# Shaping a nanobody against a mycobacterial DUF3060 protein

A leucine on a helix is the landmark of this site on a DUF3060 domain-containing protein from Mycobacteriaceae. Beside it lie strands and loops rich in glycine and aromatic residues.

Target sequence: MKWSALAGVLLGLGAGSLGAAASVHAVPGDIHIYGVHETHVLDCNGGTLFINGVNLTIHAMGTCYAVTTQGSQNTVIADTILNDVTVYGYDTTVYYHNGDPLLFDRGRELGMTNRLQRVPA

Starting nanobody: EVQLVESGGGLVQPGGSLRLSCAASGVTSSNDVAGWFRQAPGKGREFVATHFNFLSVVRTNYADSVKGRFTISRDNAGNSVYLQMNSLRAEDTAVYYCLFLLFPSGGRPGENEYWGQGTQVTVSS

Predicted structure:
Amino acid sequence: MKWSALAGVLLGLGAGSLGAAASVHAVPGDIHIYGVHETHVLDCNGGTLFINGVNLTIHAMGTCYAVTTQGSQNTVIADTILNDVTVYGYDTTVYYHNGDPLLFDRGRELGMTNRLQRVPA
Amino acid sequence: EVQLVESGGGLVQPGGSLRLSCAASGVTSSNDVAGWFRQAPGKGREFVATHFNFLSVVRTNYADSVKGRFTISRDNAGNSVYLQMNSLRAEDTAVYYCLFLLFPSGGRPGENEYWGQGTQVTVSS
Repeated sequence: MKWSALAGVLLGLGAGSLGAAASVHAVPGDIHIYGVHETHVLDCNGGTLFINGVNLTIHAMGTCYAVTTQGSQNTVIADTILNDVTVYGYDTTVYYHNGDPLLFDRGRELGMTNRLQRVPA
Repeated sequence: EVQLVESGGGLVQPGGSLRLSCAASGVTSSNDVAGWFRQAPGKGREFVATHFNFLSVVRTNYADSVKGRFTISRDNAGNSVYLQMNSLRAEDTAVYYCLFLLFPSGGRPGENEYWGQGTQVTVSS
């Protein structure tokens, strides 16, 4: 079975086609990190953060639309996550201070352990 | 295009053994999860075993109900995944599906999930 895709990233803005001027569903920029044993400090600036690695530590400032991780032993500490957190893999931690995202631990569905948790500021 | 073919199912008495195979074609990623799920009549699909490989870090995981009886393995090229099932019980009766979840470099996860058509395992006296 496929995972349910994130519905509508965005789609919904509204309504439809408010004139050509409202090309209105701005697509957030993606940020891709790929590596091993690295530490990154970045600002999501409304985009989606994709992390692909082993033993990465990511400090994500600002507002992330979503956070998605693959691999193992990664740690993401985010300020704000709006839409969702999705983890594929194991021994991965995603902490966030603000937001009410949907949490998808796809690793757990595959028999692996991860930690996705709001942590008050 | 990725295609998965399961084989090795069949009818076996309680206490017997079977070995399932899943051959994948079209796989180009070295980072993936390969695994087995099963579905008994009237029930949801349940996790059985996975083999996780990402950047040369390998881990196997098993459902509690099969630990010590089932073993997942892969061939050297990683294009096939196997499930050795020993000490089979009536409750292991199900359609077994193989899974490959690919993690292409720089790609988006979740859009590279592939399932086989399933192979029936029946454990009955």

All structures and outcomes here are computed predictions, plausible but never measured. Numbering is sequential along each chain.

Initially, binder V33, F37, F47 and T50 surround that leucine, target L110. CDR2 covers target G53, G71 and Y90, while CDR3 reaches target Q70, Y88 and R106. Each variant is built from, and compared with, the best design so far.

## The charged helix

Problem: Binder E113 forms a salt bridge with target R106. Does E113R make a better or a worse binder?

Solution: A better one, by prediction, and E113R is carried forward. The arginine pairs with target E109, while binder E111 takes up target R106 and Y88. Two salt bridges probably outweigh placing two arginines close together.

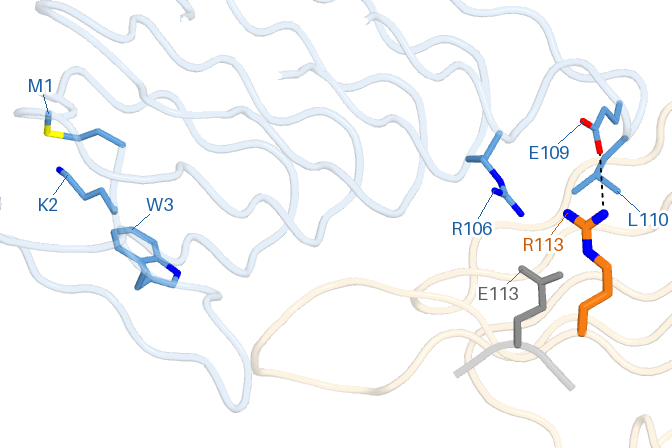
E113R near target R106, E109 and L110, with the old side chain gray, the new one orange and the target blue. Each close-up shows one of several predicted models, with close polar atoms joined by dashes; the description keeps to bonds found in a majority of the models.

Problem: Binder G106 grazes target Y34, while binder E111 and R113 hold those bridges. How does predicted affinity change with G106S+E111A+R113E?

Solution: It falls. Binder A111 leaves the target and E113 returns to target R106, suggesting that the original single bridge is the poorer arrangement.

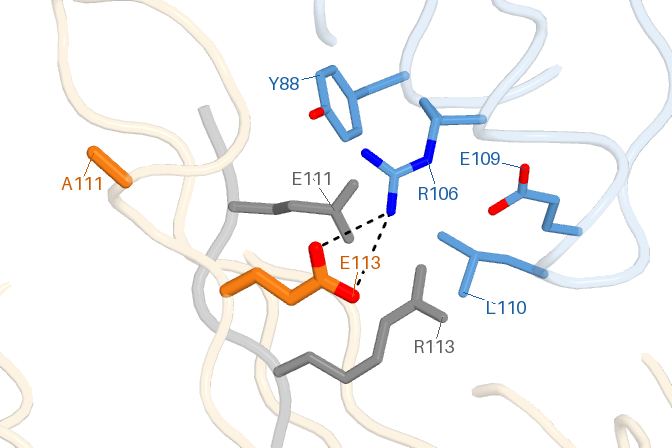
R113E+E111A near target Y88, R106 and E109.

## The strands around target Q70

Problem: Binder F54 covers target N52, G53, Q70 and G71, binder G110 hydrogen-bonds through its backbone to Q70, and R113 pairs with target E109. Would F54Q+G110M+R113H be preferred?

Solution: No, the best design so far is predicted to bind far better. The variant has no reliable pose, so contacts cannot explain the loss.

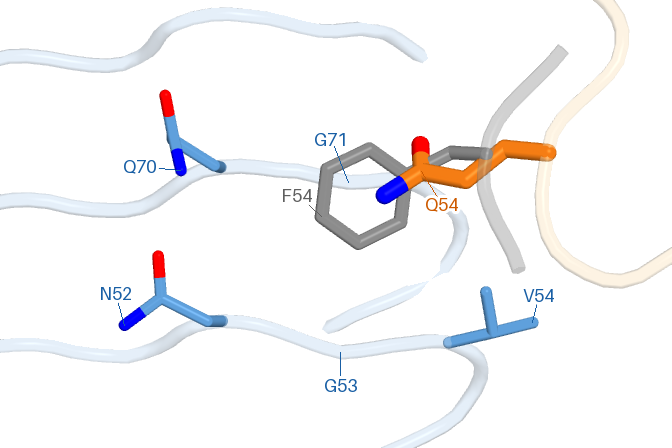
F54Q laid onto the earlier pose, near target N52, G53, Q70 and G71.

Problem: Binder F52 contacts target G71, G89, Y90 and M112. Binder G107 grazes target H32 and N52, while P109 and G110 both meet target Q70. What happens to affinity with F52R+G107Y+P109V+G110D?

Solution: Predicted affinity drops sharply, and placement becomes uncertain. Burying two new charges may be costly.

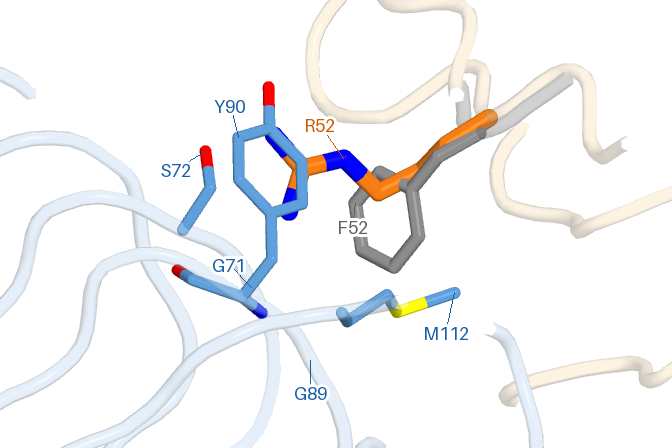
F52R laid onto the earlier pose, near target G71, Y90 and M112.

Problem: Binder F103 rests against target Q70 and Y88, and R108 against target F50. The P104 and G110 backbones bond to that same Q70. Is F103T+P104L+R108M+G110Y better or worse?

Solution: Worse, as modelled. Binder Y110 reaches target Y88, but L104 and M108 make no lasting contact, and binder P109 leaves target F50 and T68. The loop seems less well seated.

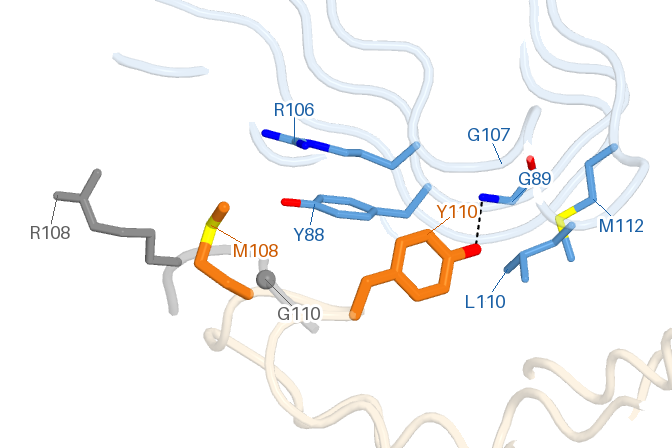
R108M+G110Y near target Y88, R106 and L110, with the old binder laid onto the new pose.

## The flanks at target Y34 and Y88

Problem: Binder L55 touches target Y34, G53 and V54, and V57 also meets V54. Binder E111 engages target Y88 and R106. How does predicted affinity respond to L55A+V57M+E111W?

Solution: It holds steady, and the variant is set aside. Binder A55 only grazes target V54, M57 keeps that contact, and W111 spreads across target Y88, R106 and L110. Gains on one flank may offset losses on the other.

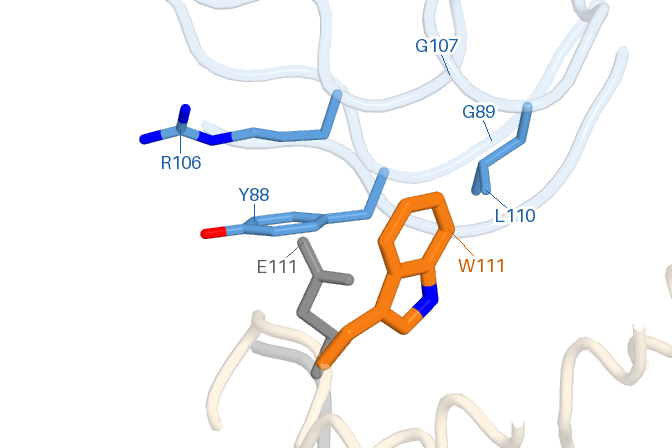
E111W near target Y88, R106 and L110.

Problem: Binder L102, S105 and N112 have no lasting contacts, whereas E111 holds target Y88 and R106. Should we prefer L102P+S105I+E111G+N112Y?

Solution: No, it is expected to bind less well. Binder I105 finds target Y34, but G111 loses the salt bridge and R108 leaves target F50. Proline and glycine could also disturb the loop's shape.

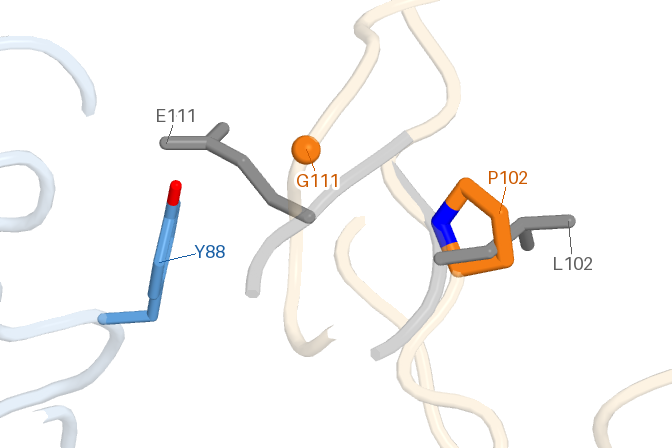
E111G+L102P with target Y88, the old binder laid onto the new pose.

Problem: Binder L55 lies against target Y34, G53 and V54. Binder G107, R108 and G110 respectively graze target N52, touch F50 and bond to Q70. What does L55K+G107P+R108N+G110L do to affinity?

Solution: Computed affinity falls steeply, with no dependable pose. Losing two flexible glycines might strain CDR3, but no replacement can be singled out.

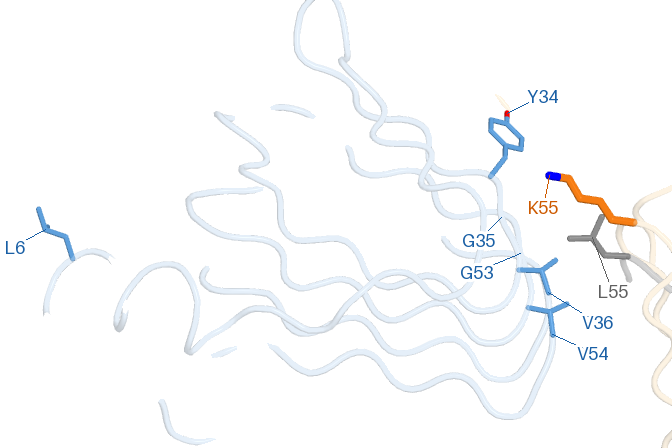
L55K near target Y34, G53 and V54.

## The G71 loop and neighboring strands

Problem: Binder F52 sits against target G71 and Y90, F103 against target Q70 and Y88, and R108 against target F50. Binder S105 has no steady partner. Does F52Y+F103M+S105T+R108P help or hurt?

Solution: It helps predicted binding, and all four replacements are kept. Binder Y52 hydrogen-bonds to the target G71 backbone, and P108 touches target H32 as well as F50. Binder M103 retains only target Q70, T105 grazes target Y34, and E111 loses its salt bridge. Tyrosine's hydroxyl and proline's rigidity are plausible contributors, though neither is tested alone.

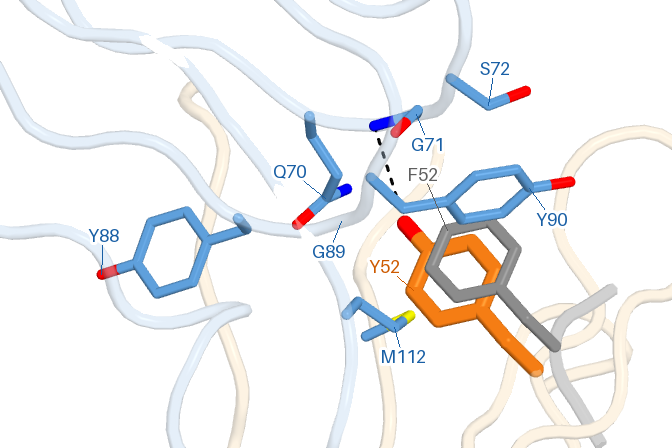
F52Y near target G71, G89, Y90 and M112.

Problem: Binder P108 now covers target H32 and F50, G110 bonds to target Q70, and R113 pairs with target E109. Where does P108N+G110Y+R113L take predicted affinity?

Solution: Far down, and no trustworthy pose emerges. Removing the proline and the charge together may loosen two holds on CDR3.

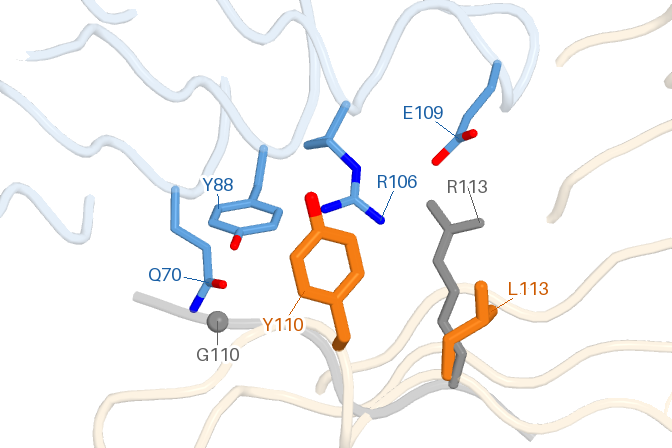
G110Y+R113L laid onto the earlier pose, near target Q70, Y88, R106 and E109.

Problem: Binder G110 holds target Q70 through its backbone. Would G110M alone be preferred?

Solution: No, neither design is predicted to bind better, so glycine stays. The methionine merely brushes target Q70 and Y88, while binder T105 settles against target Y34. This position apparently tolerates a long, flexible side chain.

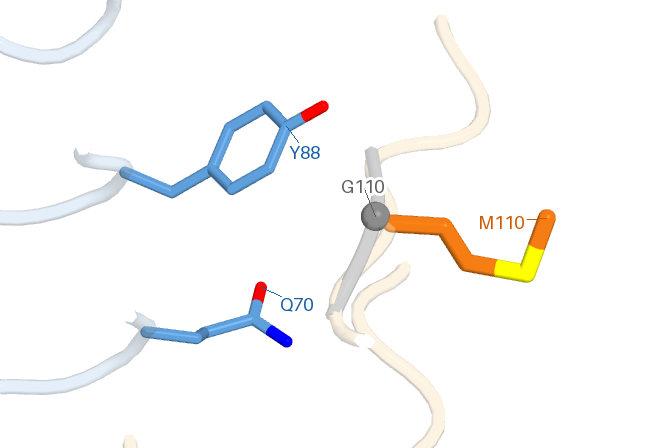
G110M near target Q70 and Y88.

Problem: Binder Y52 bonds to target G71, L55 covers target G53 and V54, and G110 bonds to target Q70. What happens to affinity with Y52V+L55F+G110S?

Solution: Modelled affinity falls. Both hydrogen bonds disappear. Binder F55 covers target N52, G53 and V54, while F54 loses target N52, G53 and Q70, as though the new ring displaces its neighbor.

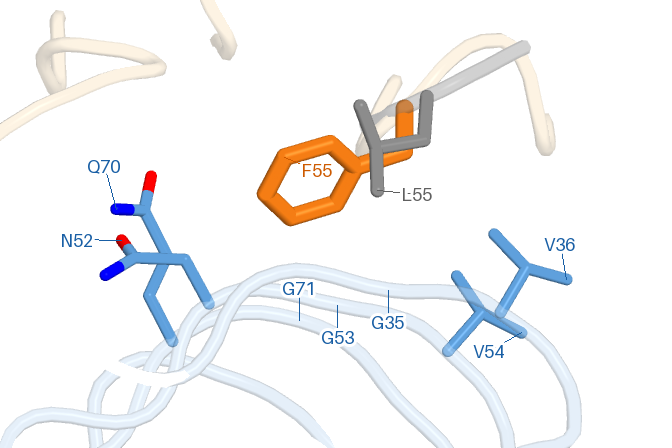
L55F near target N52, G53 and V54.

Problem: Binder Y52, F54 and L55 cover the patch around target G53 and G71, and R59 touches target Y90 and pairs with D91. Is Y52R+F54L+L55G+R59S a better or a worse binder?

Solution: Much worse, by prediction, with no credible pose. Stripping CDR2 of its rings probably removes surfaces that fit closely against glycine-rich backbone.

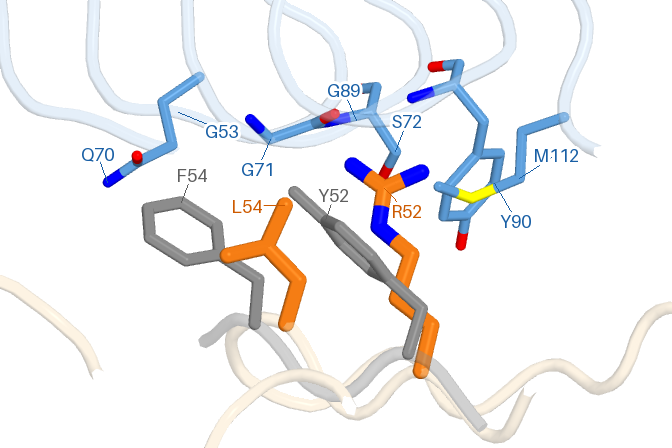
Y52R+F54L laid onto the earlier pose, near target G53, G71 and Y90.

## Across the face, from target L110 to Y34

Problem: Binder V33 and L99 graze target L110. Binder P109 nestles among target F50, T68, T69, Q70 and Y88, beside the bond from binder G110 to Q70. How does predicted affinity change with V33P+L99F+P109I+G110I?

Solution: It falls a long way. Binder P33 gains target M112 and F99 presses against target L110, but I109 only brushes target T68 and I110 loses contact. Branched isoleucine may fit poorly where compact proline sits.

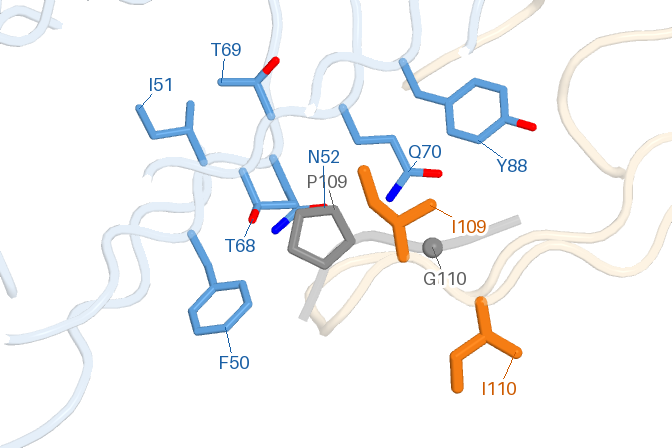
P109I+G110I near target F50, T68, Q70 and Y88.

Problem: Binder L101 touches target L110, G106 grazes target Y34, and G110 bonds to target Q70. Would you choose L101G+G106F+G110M over the best design so far?

Solution: Yes, it is predicted to bind better, and all three are carried forward. Binder F106 and T105 lie against target Y34, L99 takes over contact with target L110, and M110 keeps the backbone bond. Since G110M alone is neutral, ring-to-ring contact at Y34 is a plausible, unproven explanation.

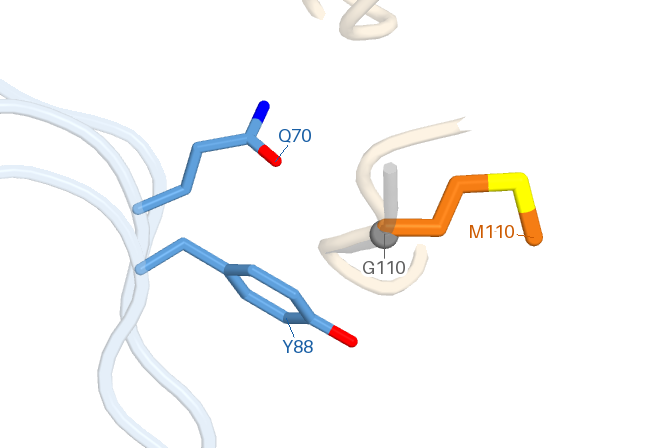
G110M beside target Q70 and Y88.

Problem: Binder F54 still covers target N52, G53, Q70 and G71. What does F54Q alone do to affinity?

Solution: Predicted affinity plunges. The glutamine hydrogen-bonds to target N52 and touches G71, but binder L55, T105 and F106 all lose target Y34. One polar bond seemingly cannot replace a flat ring that may also position the surrounding loops.

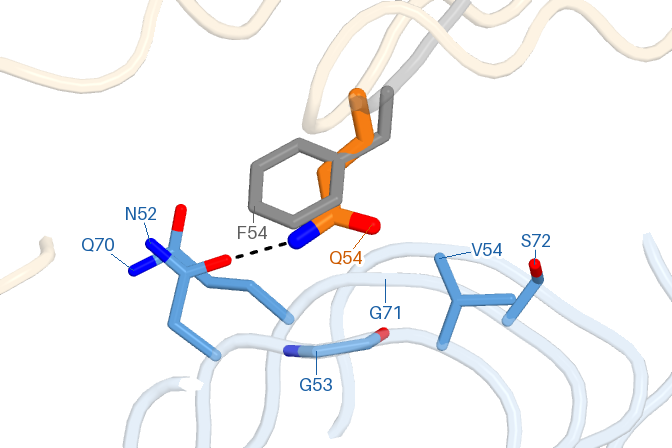
F54Q near target N52, G53, Q70 and G71.

Problem: Binder L55 contacts target Y34, G53 and V54, and L99 meets target L110. Binder P108 covers target H32 and F50, and M110 bonds to target Q70. Is L55N+L99I+P108M+M110T better or worse?

Solution: Far worse, as computed. The pose shifts, and of the four new residues only I99 keeps its contact. Lost nonpolar contact along the strands is a likely cause.

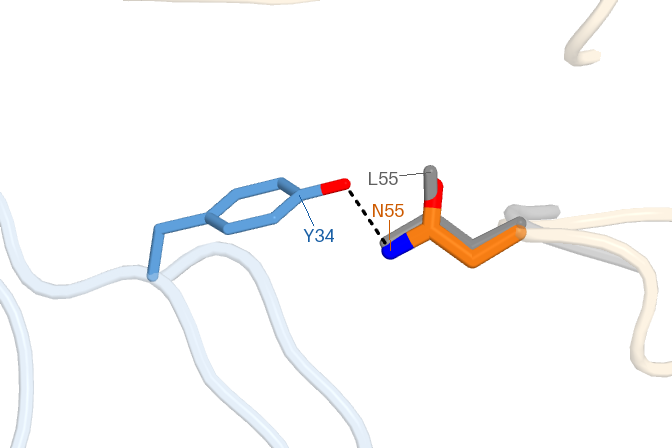
L55N with target Y34, the old binder laid onto the new pose.

## The whole interface

The best design overall carries F52Y+L101G+F103M+S105T+G106F+R108P+G110M+E113R and is predicted to bind far better than the start.

Final sequence: EVQLVESGGGLVQPGGSLRLSCAASGVTSSNDVAGWFRQAPGKGREFVATHYNFLSVVRTNYADSVKGRFTISRDNAGNSVYLQMNSLRAEDTAVYYCLFGLMPTFGPPMENRYWGQGTQVTVSS

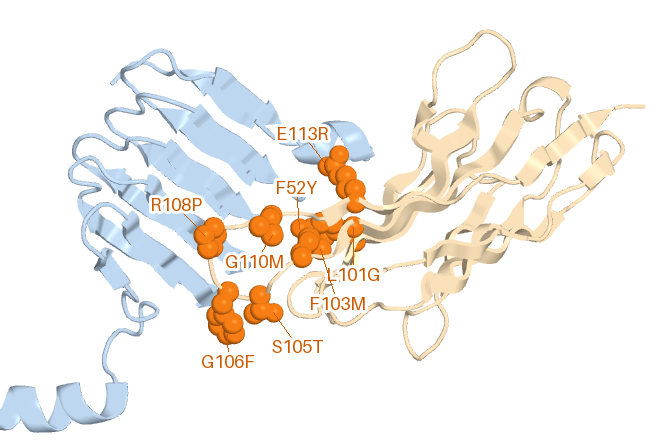
The final complex, with the target pale blue, the binder pale orange and changed side chains as orange spheres.

The predictions favor a largely nonpolar cradle for target L110, built from binder V33, F37, F47, T50 and L99. Over the target's glycines they favor aromatic rings: binder F54, the clearest single requirement, and Y52 with its hydrogen bond. Arginine at binder 113 suits target E109. Evidence from combined replacements also supports compact prolines at binder 108 and 109 against target F50, and L55 and F106 against target Y34.

Binder 110 accepts glycine or methionine, bonding through its backbone. The predictions discourage trading the CDR2 rings for small, polar or charged side chains, replacing those prolines, or restoring a negative charge at binder 113.